User: An arginine on a β-strand, near a cluster of aromatic side chains, marks this site on the target, a NIPSNAP domain-containing protein from Actinomycetes. The binder is a nanobody, numbered sequentially.

Target: MTAYELRIYEAATGKMALLKDALRELAAPLMAEYGMRIAGLWSTTDDRVLYWVVEHHGTGDPDANWHGFHEDPRWTKGLAERTKGDSFVAGTQSIPLAGVAGFPPW

Starting binder: DVQLVESGGGVVQPGGSLRLSCVASGYIFRYHDNGWYRQAPGKEREKVAHITTSSRAFYADSAKGRFTISRDESKNTVYLQMNSLRPEDTAAYYCRAFDDADFLSYWGQGTLVTVSS

Structure prediction before any mutation:
């Protein structure tokens, strides 16, 4: 059963391009190794808030997938090298999503 | 202003128990994972326990079977119950709030735990 979650990230001032790059270049390939795929990624038209949907494959155990990803040195060291102590994100939310019958998951 | 305030540290004999508390404010508690970390003198900080927003817990091997992490959303509080304490558990213990992708984290100032006879 595939599980989905909506993630809402407020970019830190001046960091949106770096946040997008980190997601594209570092997070997405590693997430795939942990059964996760970025199913969609949008920014608000003022480019201040990132909305992204994560698809969890297999058993749909998002906690285990994220825990594995979170503990991977390739992620933790790679992100630290990019941020250099200055977070790219000022606020976060994560909202689990359920599919609605009759509508395809996108 | 985000604050994480730890309490419950102290001096205890080997085999004893302590319960650490971490009261959070200044952010939306239910949207963040929580962790307890520790740092002994001369050592790097290490994760001890991790609880997700759905209350699933993960533990370092050194803590499994002895420590229990829990949270109470109504009090914006994270707990670490530590049982069967050993001298090697002596450290400063830090509360952390973070998103599970690790883009955002907040740290407490720490509470000292000393396990000695």
């Amino acid at each position: 059963m595939t599980a989905y979650e909506l993630r809402i990230y407020e970019a830190a001032t001046g960091k949106m391009a770096l946040l997008k790059d980190a997601l594209r270049e570092l997070a997405a390939p590693l997430m795939a190794e942990y059964g996760m795929r970025i199913a969609g990624l949008w920014s608000t038209t003022d480019d201040r808030v990132l909305y992204w949907v994560v698809e969890h494959h297999g058993t749909g155990d998002p906690d285990a997938n994220w825990h594995g990803f979170h503990e991977d040195p390739r992620w933790t060291k790679g992100l630290a090298e990019r941020t250099k102590g200055d977070s790219f994100v000022a606020g976060t939310q994560s909202i689990p999503l359920a599919g609605v019958a009759g509508f395809p998951p996108w | 202003d985000v604050q994480l305030v730890e309490s419950g540290g102290g001096v205890v004999q080997p085999g004893g128990s302590l319960r650490l508390s971490c009261v959070a404010s200044g952010y939306i508690f239910r949207y963040h994972d929580n962790g307890w970390y520790r740092q002994a003198p001369g050592k790097e900080r290490e994760k001890v326990a991790h609880i997700t927003t759905s209350s699933r817990a993960f533990y370092a091997d050194s803590a499994k079977g002895r420590f229990t992490i829990s949270r109470d959303e109504s009090k914006n509080t994270v707990y670490l119950q530590m049982n069967s304490l050993r001298p090697e558990d002596t450290a400063a213990y830090y509360c952390r709030a973070f998103d599970d992708a690790d883009f955002l984290s907040y740290w407490g100032q720490g509470t000292l735990v000393t396990v000695s006879s």

How do they meet?

Model: The binder's CDR3 reaches that arginine, R7, and the target's Y9, W66 and W75. CDR2 lies against target D63 and H67, and CDR1 against T92 and Q93. All structures and outcomes here are computed, with no experimental check.

User: Do Y31H, R96Y and D100E together improve binding?

Model: No, predicted binding is far worse. Y31 packs on target Q93, R96 grazes H70 and D100 pairs with R7, but the variant has no reliable pose. No single change can be blamed.

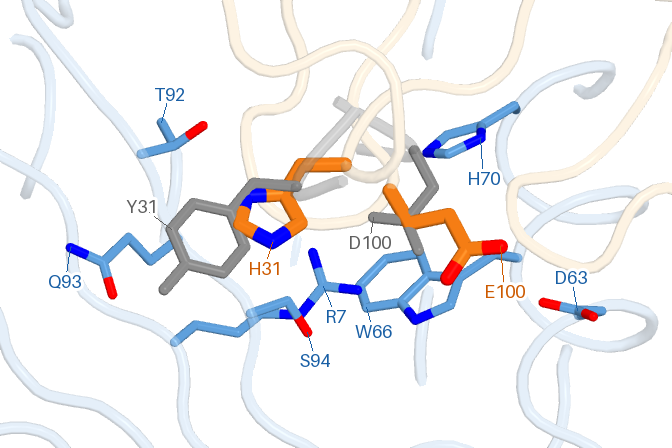
D100E and Y31H near target R7, W66 and Q93, with old side chains gray, new ones orange and target residues blue. These views use one predicted model apiece and draw its polar contacts as dashes; only those that persist from model to model count as bonds in the text.

User: Evaluate the effect of D100S.

Model: Predicted affinity increases. Aspartate forms a salt bridge with target R7 but sits near the negative E5. Serine hydrogen-bonds to R7 and still packs on W66, probably escaping that repulsion. This becomes the running best.

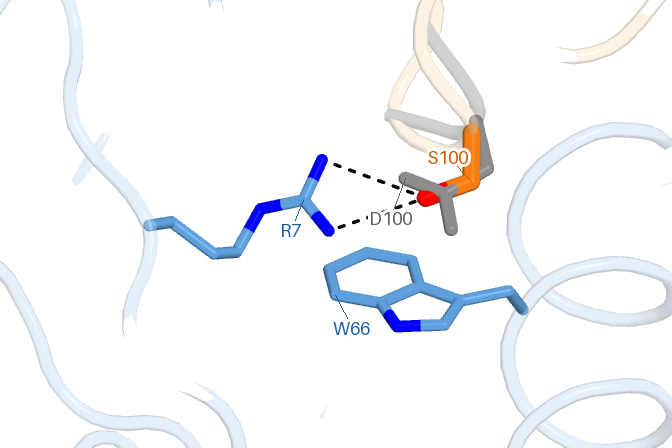
D100S with target R7 and W66.

User: Is L104P worse than the running best?

Model: Yes, far worse in the prediction. Leucine covers target V89, G91 and T92, while proline yields no dependable pose, perhaps because it shortens the side chain's reach and constrains the loop.

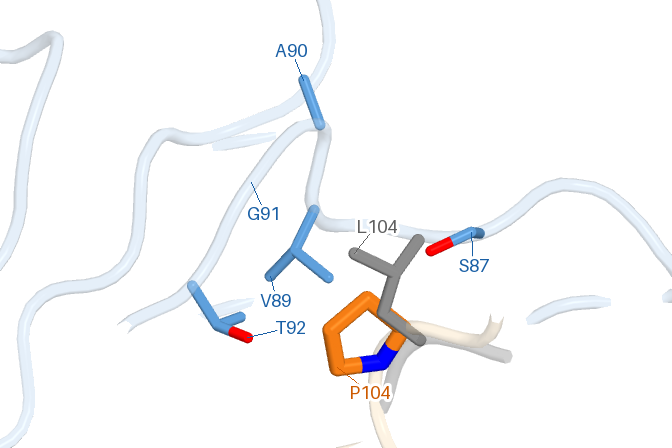
L104P with target V89, G91 and T92.

User: True or false: combining Y31F, A101M and F103I weakens binding.

Model: False, modelled binding strengthens. F31 keeps target Q93 and adds I95. M101 extends beyond alanine's W66 and W75 contacts to Y9, L23, W52 and F69. The smaller I103 gives up L19, L23 and a backbone bond to S87, and binder K47 and F98 lose H70. Fuller hydrophobic packing may outweigh these losses, though the credit belongs to the trio. All three carry forward.

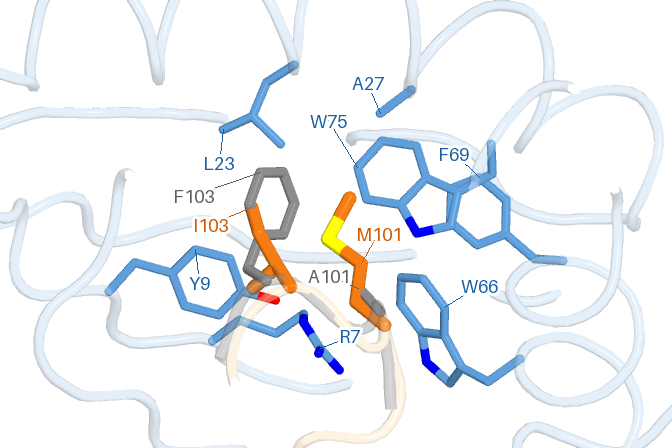
F103I and A101M among target Y9, L23, W66, F69 and W75.

User: Explain what S100P does.

Model: It impairs predicted binding. Proline keeps target W66 and touches S94, but lacks serine's hydroxyl, and the lost hydrogen bond to R7 is a likely cost.

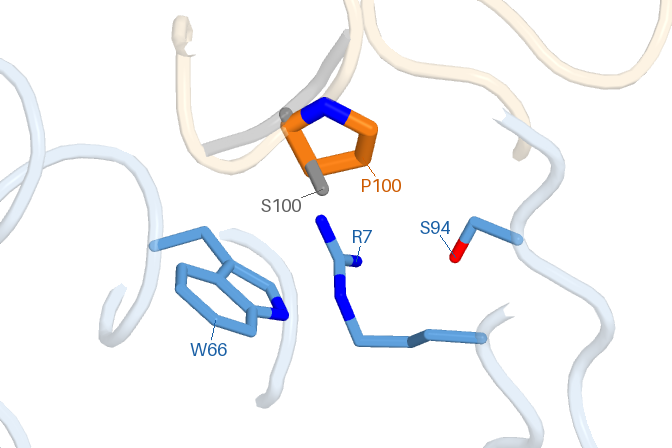
S100P with target R7, W66 and S94.

User: How would binding shift with L104G?

Model: It is expected to weaken greatly. Without leucine's packing on target V89, G91 and T92, glycine only brushes S87 and V89. Binder H32 also loses its bond to T92. This strand apparently needs a side chain covering it.

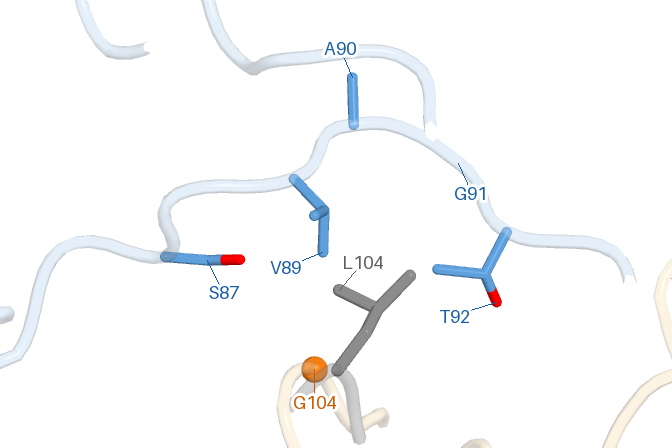
L104G with target S87, V89, G91 and T92.

User: Does R56G help?

Model: No, predicted binding drops. Glycine loses the salt bridge to target D61 and most contact with D63. Binder S54 also loses D63 and I103 loses W75, although H32 gains a bond to T92's backbone. The acidic patch seems to want a positive partner.

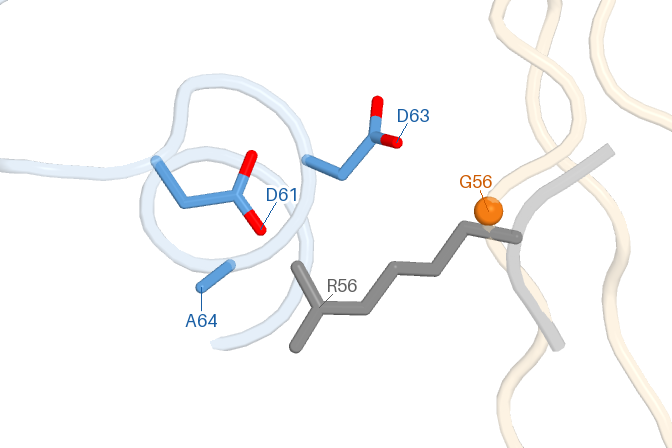
R56G with target D61 and D63.

User: What is the effect of L104Y on affinity?

Model: Computed affinity decreases. Tyrosine keeps leucine's target partners, V89, G91 and T92, and adds packing and a hydrogen bond to A90's backbone. These contacts do not explain the decline.

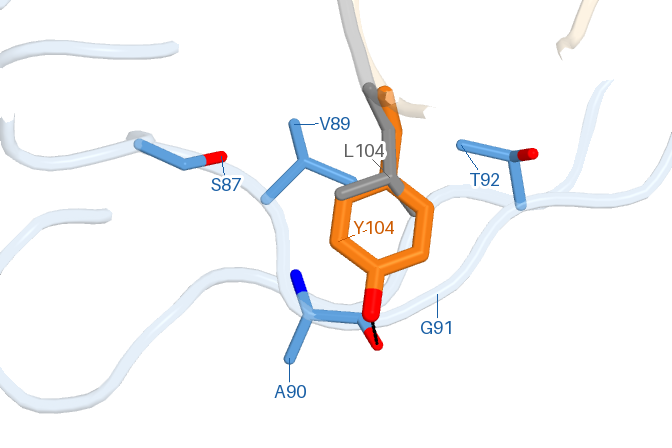
L104Y with target V89, A90, G91 and T92.

User: Is the I103Y design worse than the running best?

Model: Yes, it is predicted to be much worse. Isoleucine nestles among target Y9, W75, L79 and V89, whereas tyrosine gives no trustworthy pose. The starting phenylalanine fits here alongside A101, so the trouble may be the hydroxyl or crowding with binder M101.

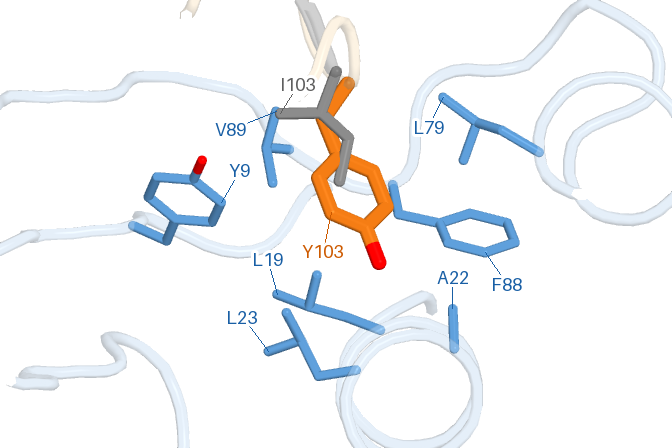
I103Y with target Y9, L79 and V89.

User: True or false: D99E makes a weaker binder.

Model: True, according to the prediction. Glutamate retains the salt bridge to target R7 and the hydrogen bond to Y9, but binder H32 loses its bond to T92. The longer side chain may disturb a close fit.

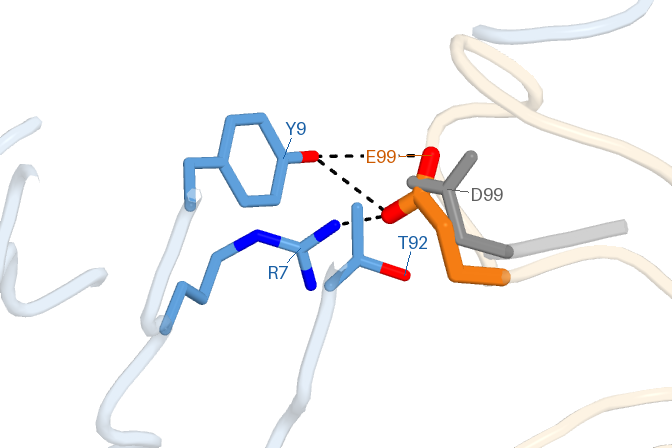
D99E with target R7, Y9 and T92.

User: What does D102Y do to binding?

Model: It severely impairs modelled binding. Tyrosine packs on target H70 as aspartate does and adds a hydrogen bond, while binder I103 loses W75. The ring might shift the loop, but the contacts hardly account for so large a drop.

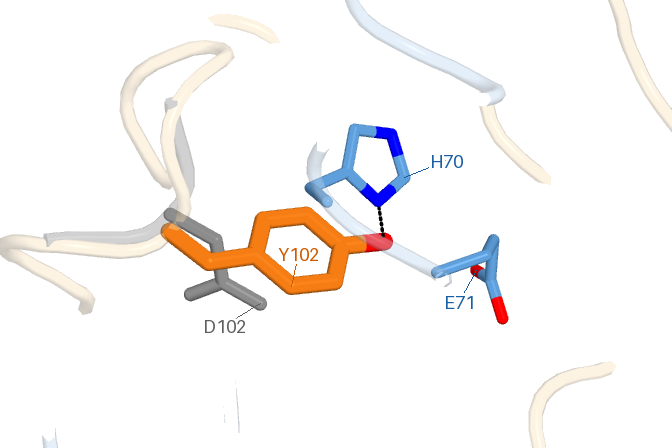
D102Y with target H70 and E71.

User: How would F58P shift binding?

Model: It is expected to weaken sharply. Phenylalanine rests on target D63 and H67, while proline makes no lasting contact and may distort the binder's strand. A new contact between binder I28 and target Q93 does not compensate.

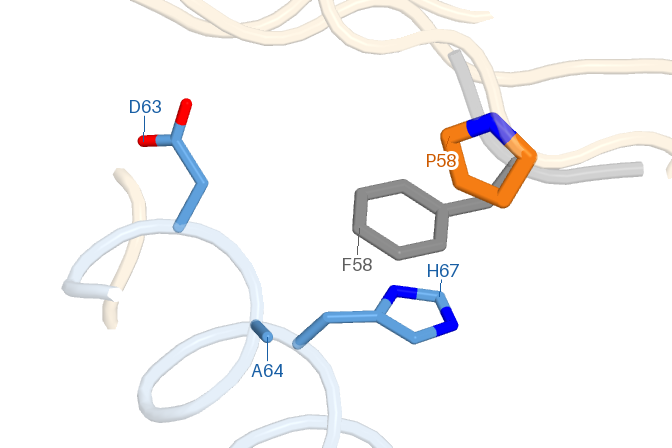
F58P with target D63 and H67.

User: Do F31I, S54K and F58Y together bind better?

Model: No, predicted binding falls. I31 leaves target Q93 and I95, K54 trades a hydrogen bond to D63 for packing, and Y58 keeps only H67. Binder H32 loses its T92 bond too. Any of these could contribute.

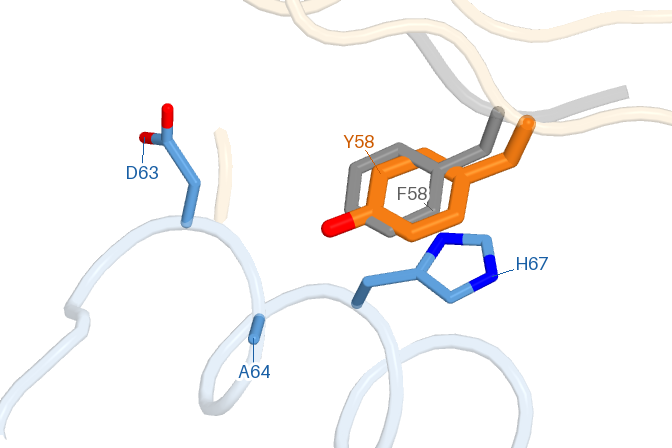
F58Y with target D63 and H67.

User: Evaluate F58I, D99N and I103F together.

Model: Predicted affinity plunges, and no credible pose emerges. The changes remove the ring on target H67, neutralize R7's partner and enlarge the side chain against L79. Their effects cannot be separated.

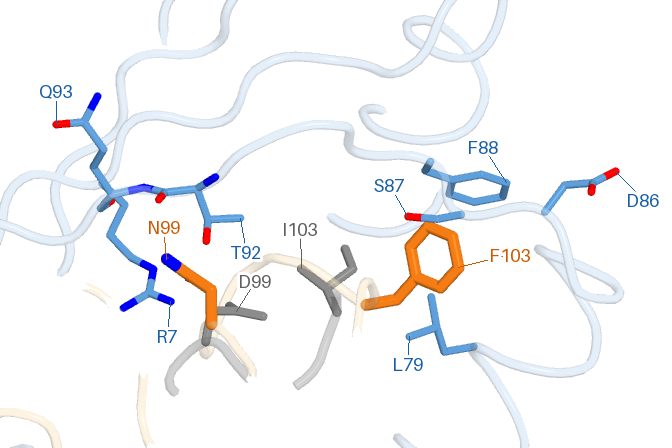
I103F and D99N, laid onto the earlier design's pose, near target R7, L79 and T92.

User: Is M101Y worse than the running best?

Model: Yes, the prediction is far worse, with no settled pose. Flexible methionine threads among target Y9, L23, W52, W66, F69 and W75, where a rigid ring with a polar tip probably cannot fit.

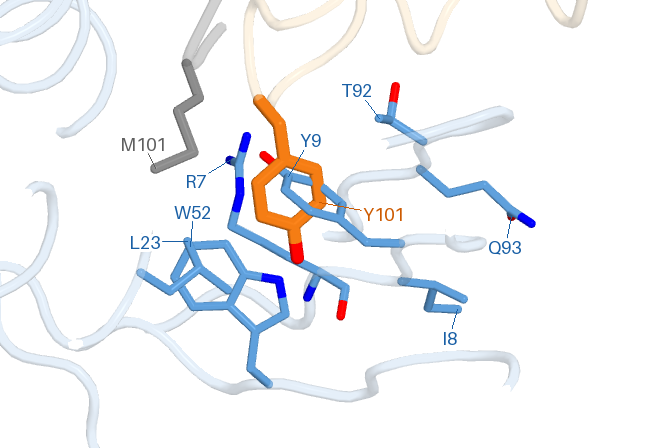
M101Y, laid onto the earlier design's pose, near target Y9, L23 and W52.

User: True or false: D99A weakens binding.

Model: True, predicted binding is much weaker and the pose is uncertain. Alanine can form neither the salt bridge to target R7 nor the hydrogen bond to Y9, suggesting that aspartate anchors the loop.

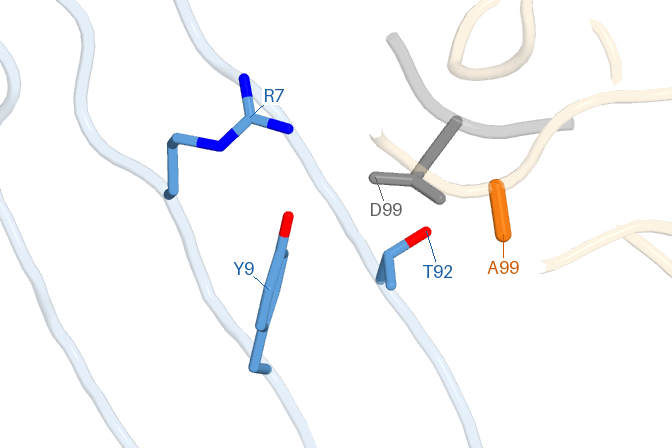
D99A, laid onto the earlier design's pose, near target R7, Y9 and T92.

User: Explain the effect of H32Y.

Model: It enhances predicted binding. Histidine hydrogen-bonds to target T92, and tyrosine bonds to that residue's backbone. Its longer reach may give better geometry, though the contacts leave this unclear. This is the new running best.

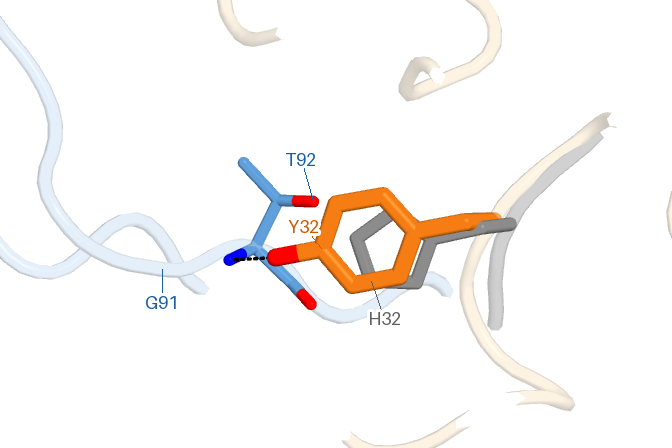
H32Y with target G91 and T92.

User: How would binding respond to R56K?

Model: It is expected to stay about the same. Lysine preserves the salt bridge to target D61 and the packing on D63, so either positive side chain seems to serve. The running best keeps arginine.

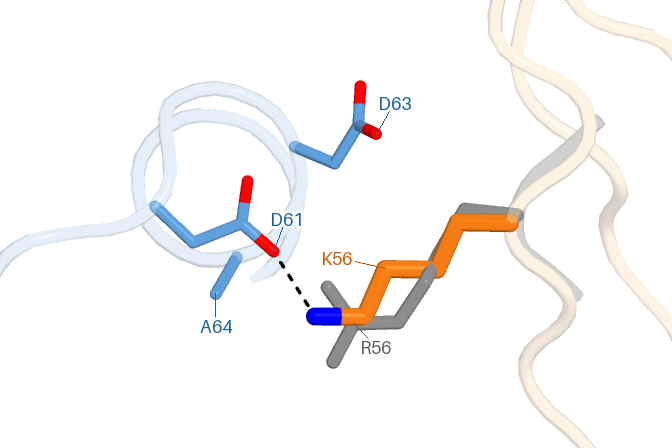
R56K with target D61 and D63.

User: Which design is best overall?

Model: The one carrying Y31F, H32Y, D100S, A101M and F103I. It is predicted to bind far better than the start, with a confidently modelled interface.

Final binder: DVQLVESGGGVVQPGGSLRLSCVASGYIFRFYDNGWYRQAPGKEREKVAHITTSSRAFYADSAKGRFTISRDESKNTVYLQMNSLRPEDTAAYYCRAFDSMDILSYWGQGTLVTVSS

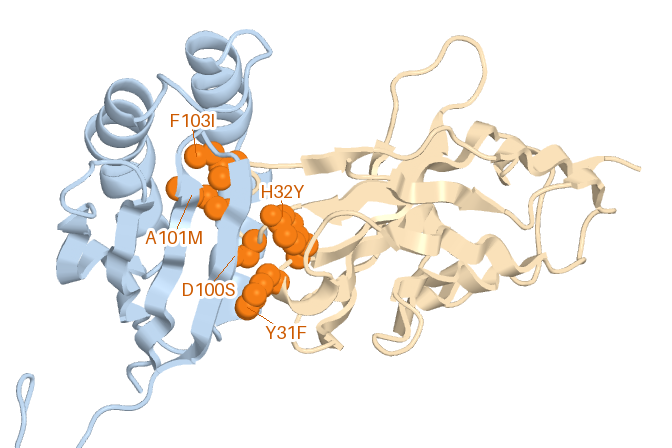
The final complex, with the target pale blue, the binder pale orange and side chains that differ from the start as orange spheres.

User: What does this target want from a binder?

Model: The predictions favor a closely fitted CDR3. Binder D99 supplies a short acid for target R7 and Y9, with a small, neutral hydrogen-bonding partner, S100, beside it. M101 and I103, favored as part of a trio with F31, fill the hydrophobic pocket around target Y9 and W75, while L104 covers the neighboring strand.

Around that core, they favor binder Y32 reaching target T92's backbone, arginine or lysine at 56 facing target D61, and F58 resting on target H67. Binder T52 and S54 also hydrogen-bond to target D63.

They disfavor proline at 58, 100 or 104, glycine at 56 or 104, lengthening or removing the acid at 99, and tyrosine anywhere from 101 to 104, even where it adds a hydrogen bond.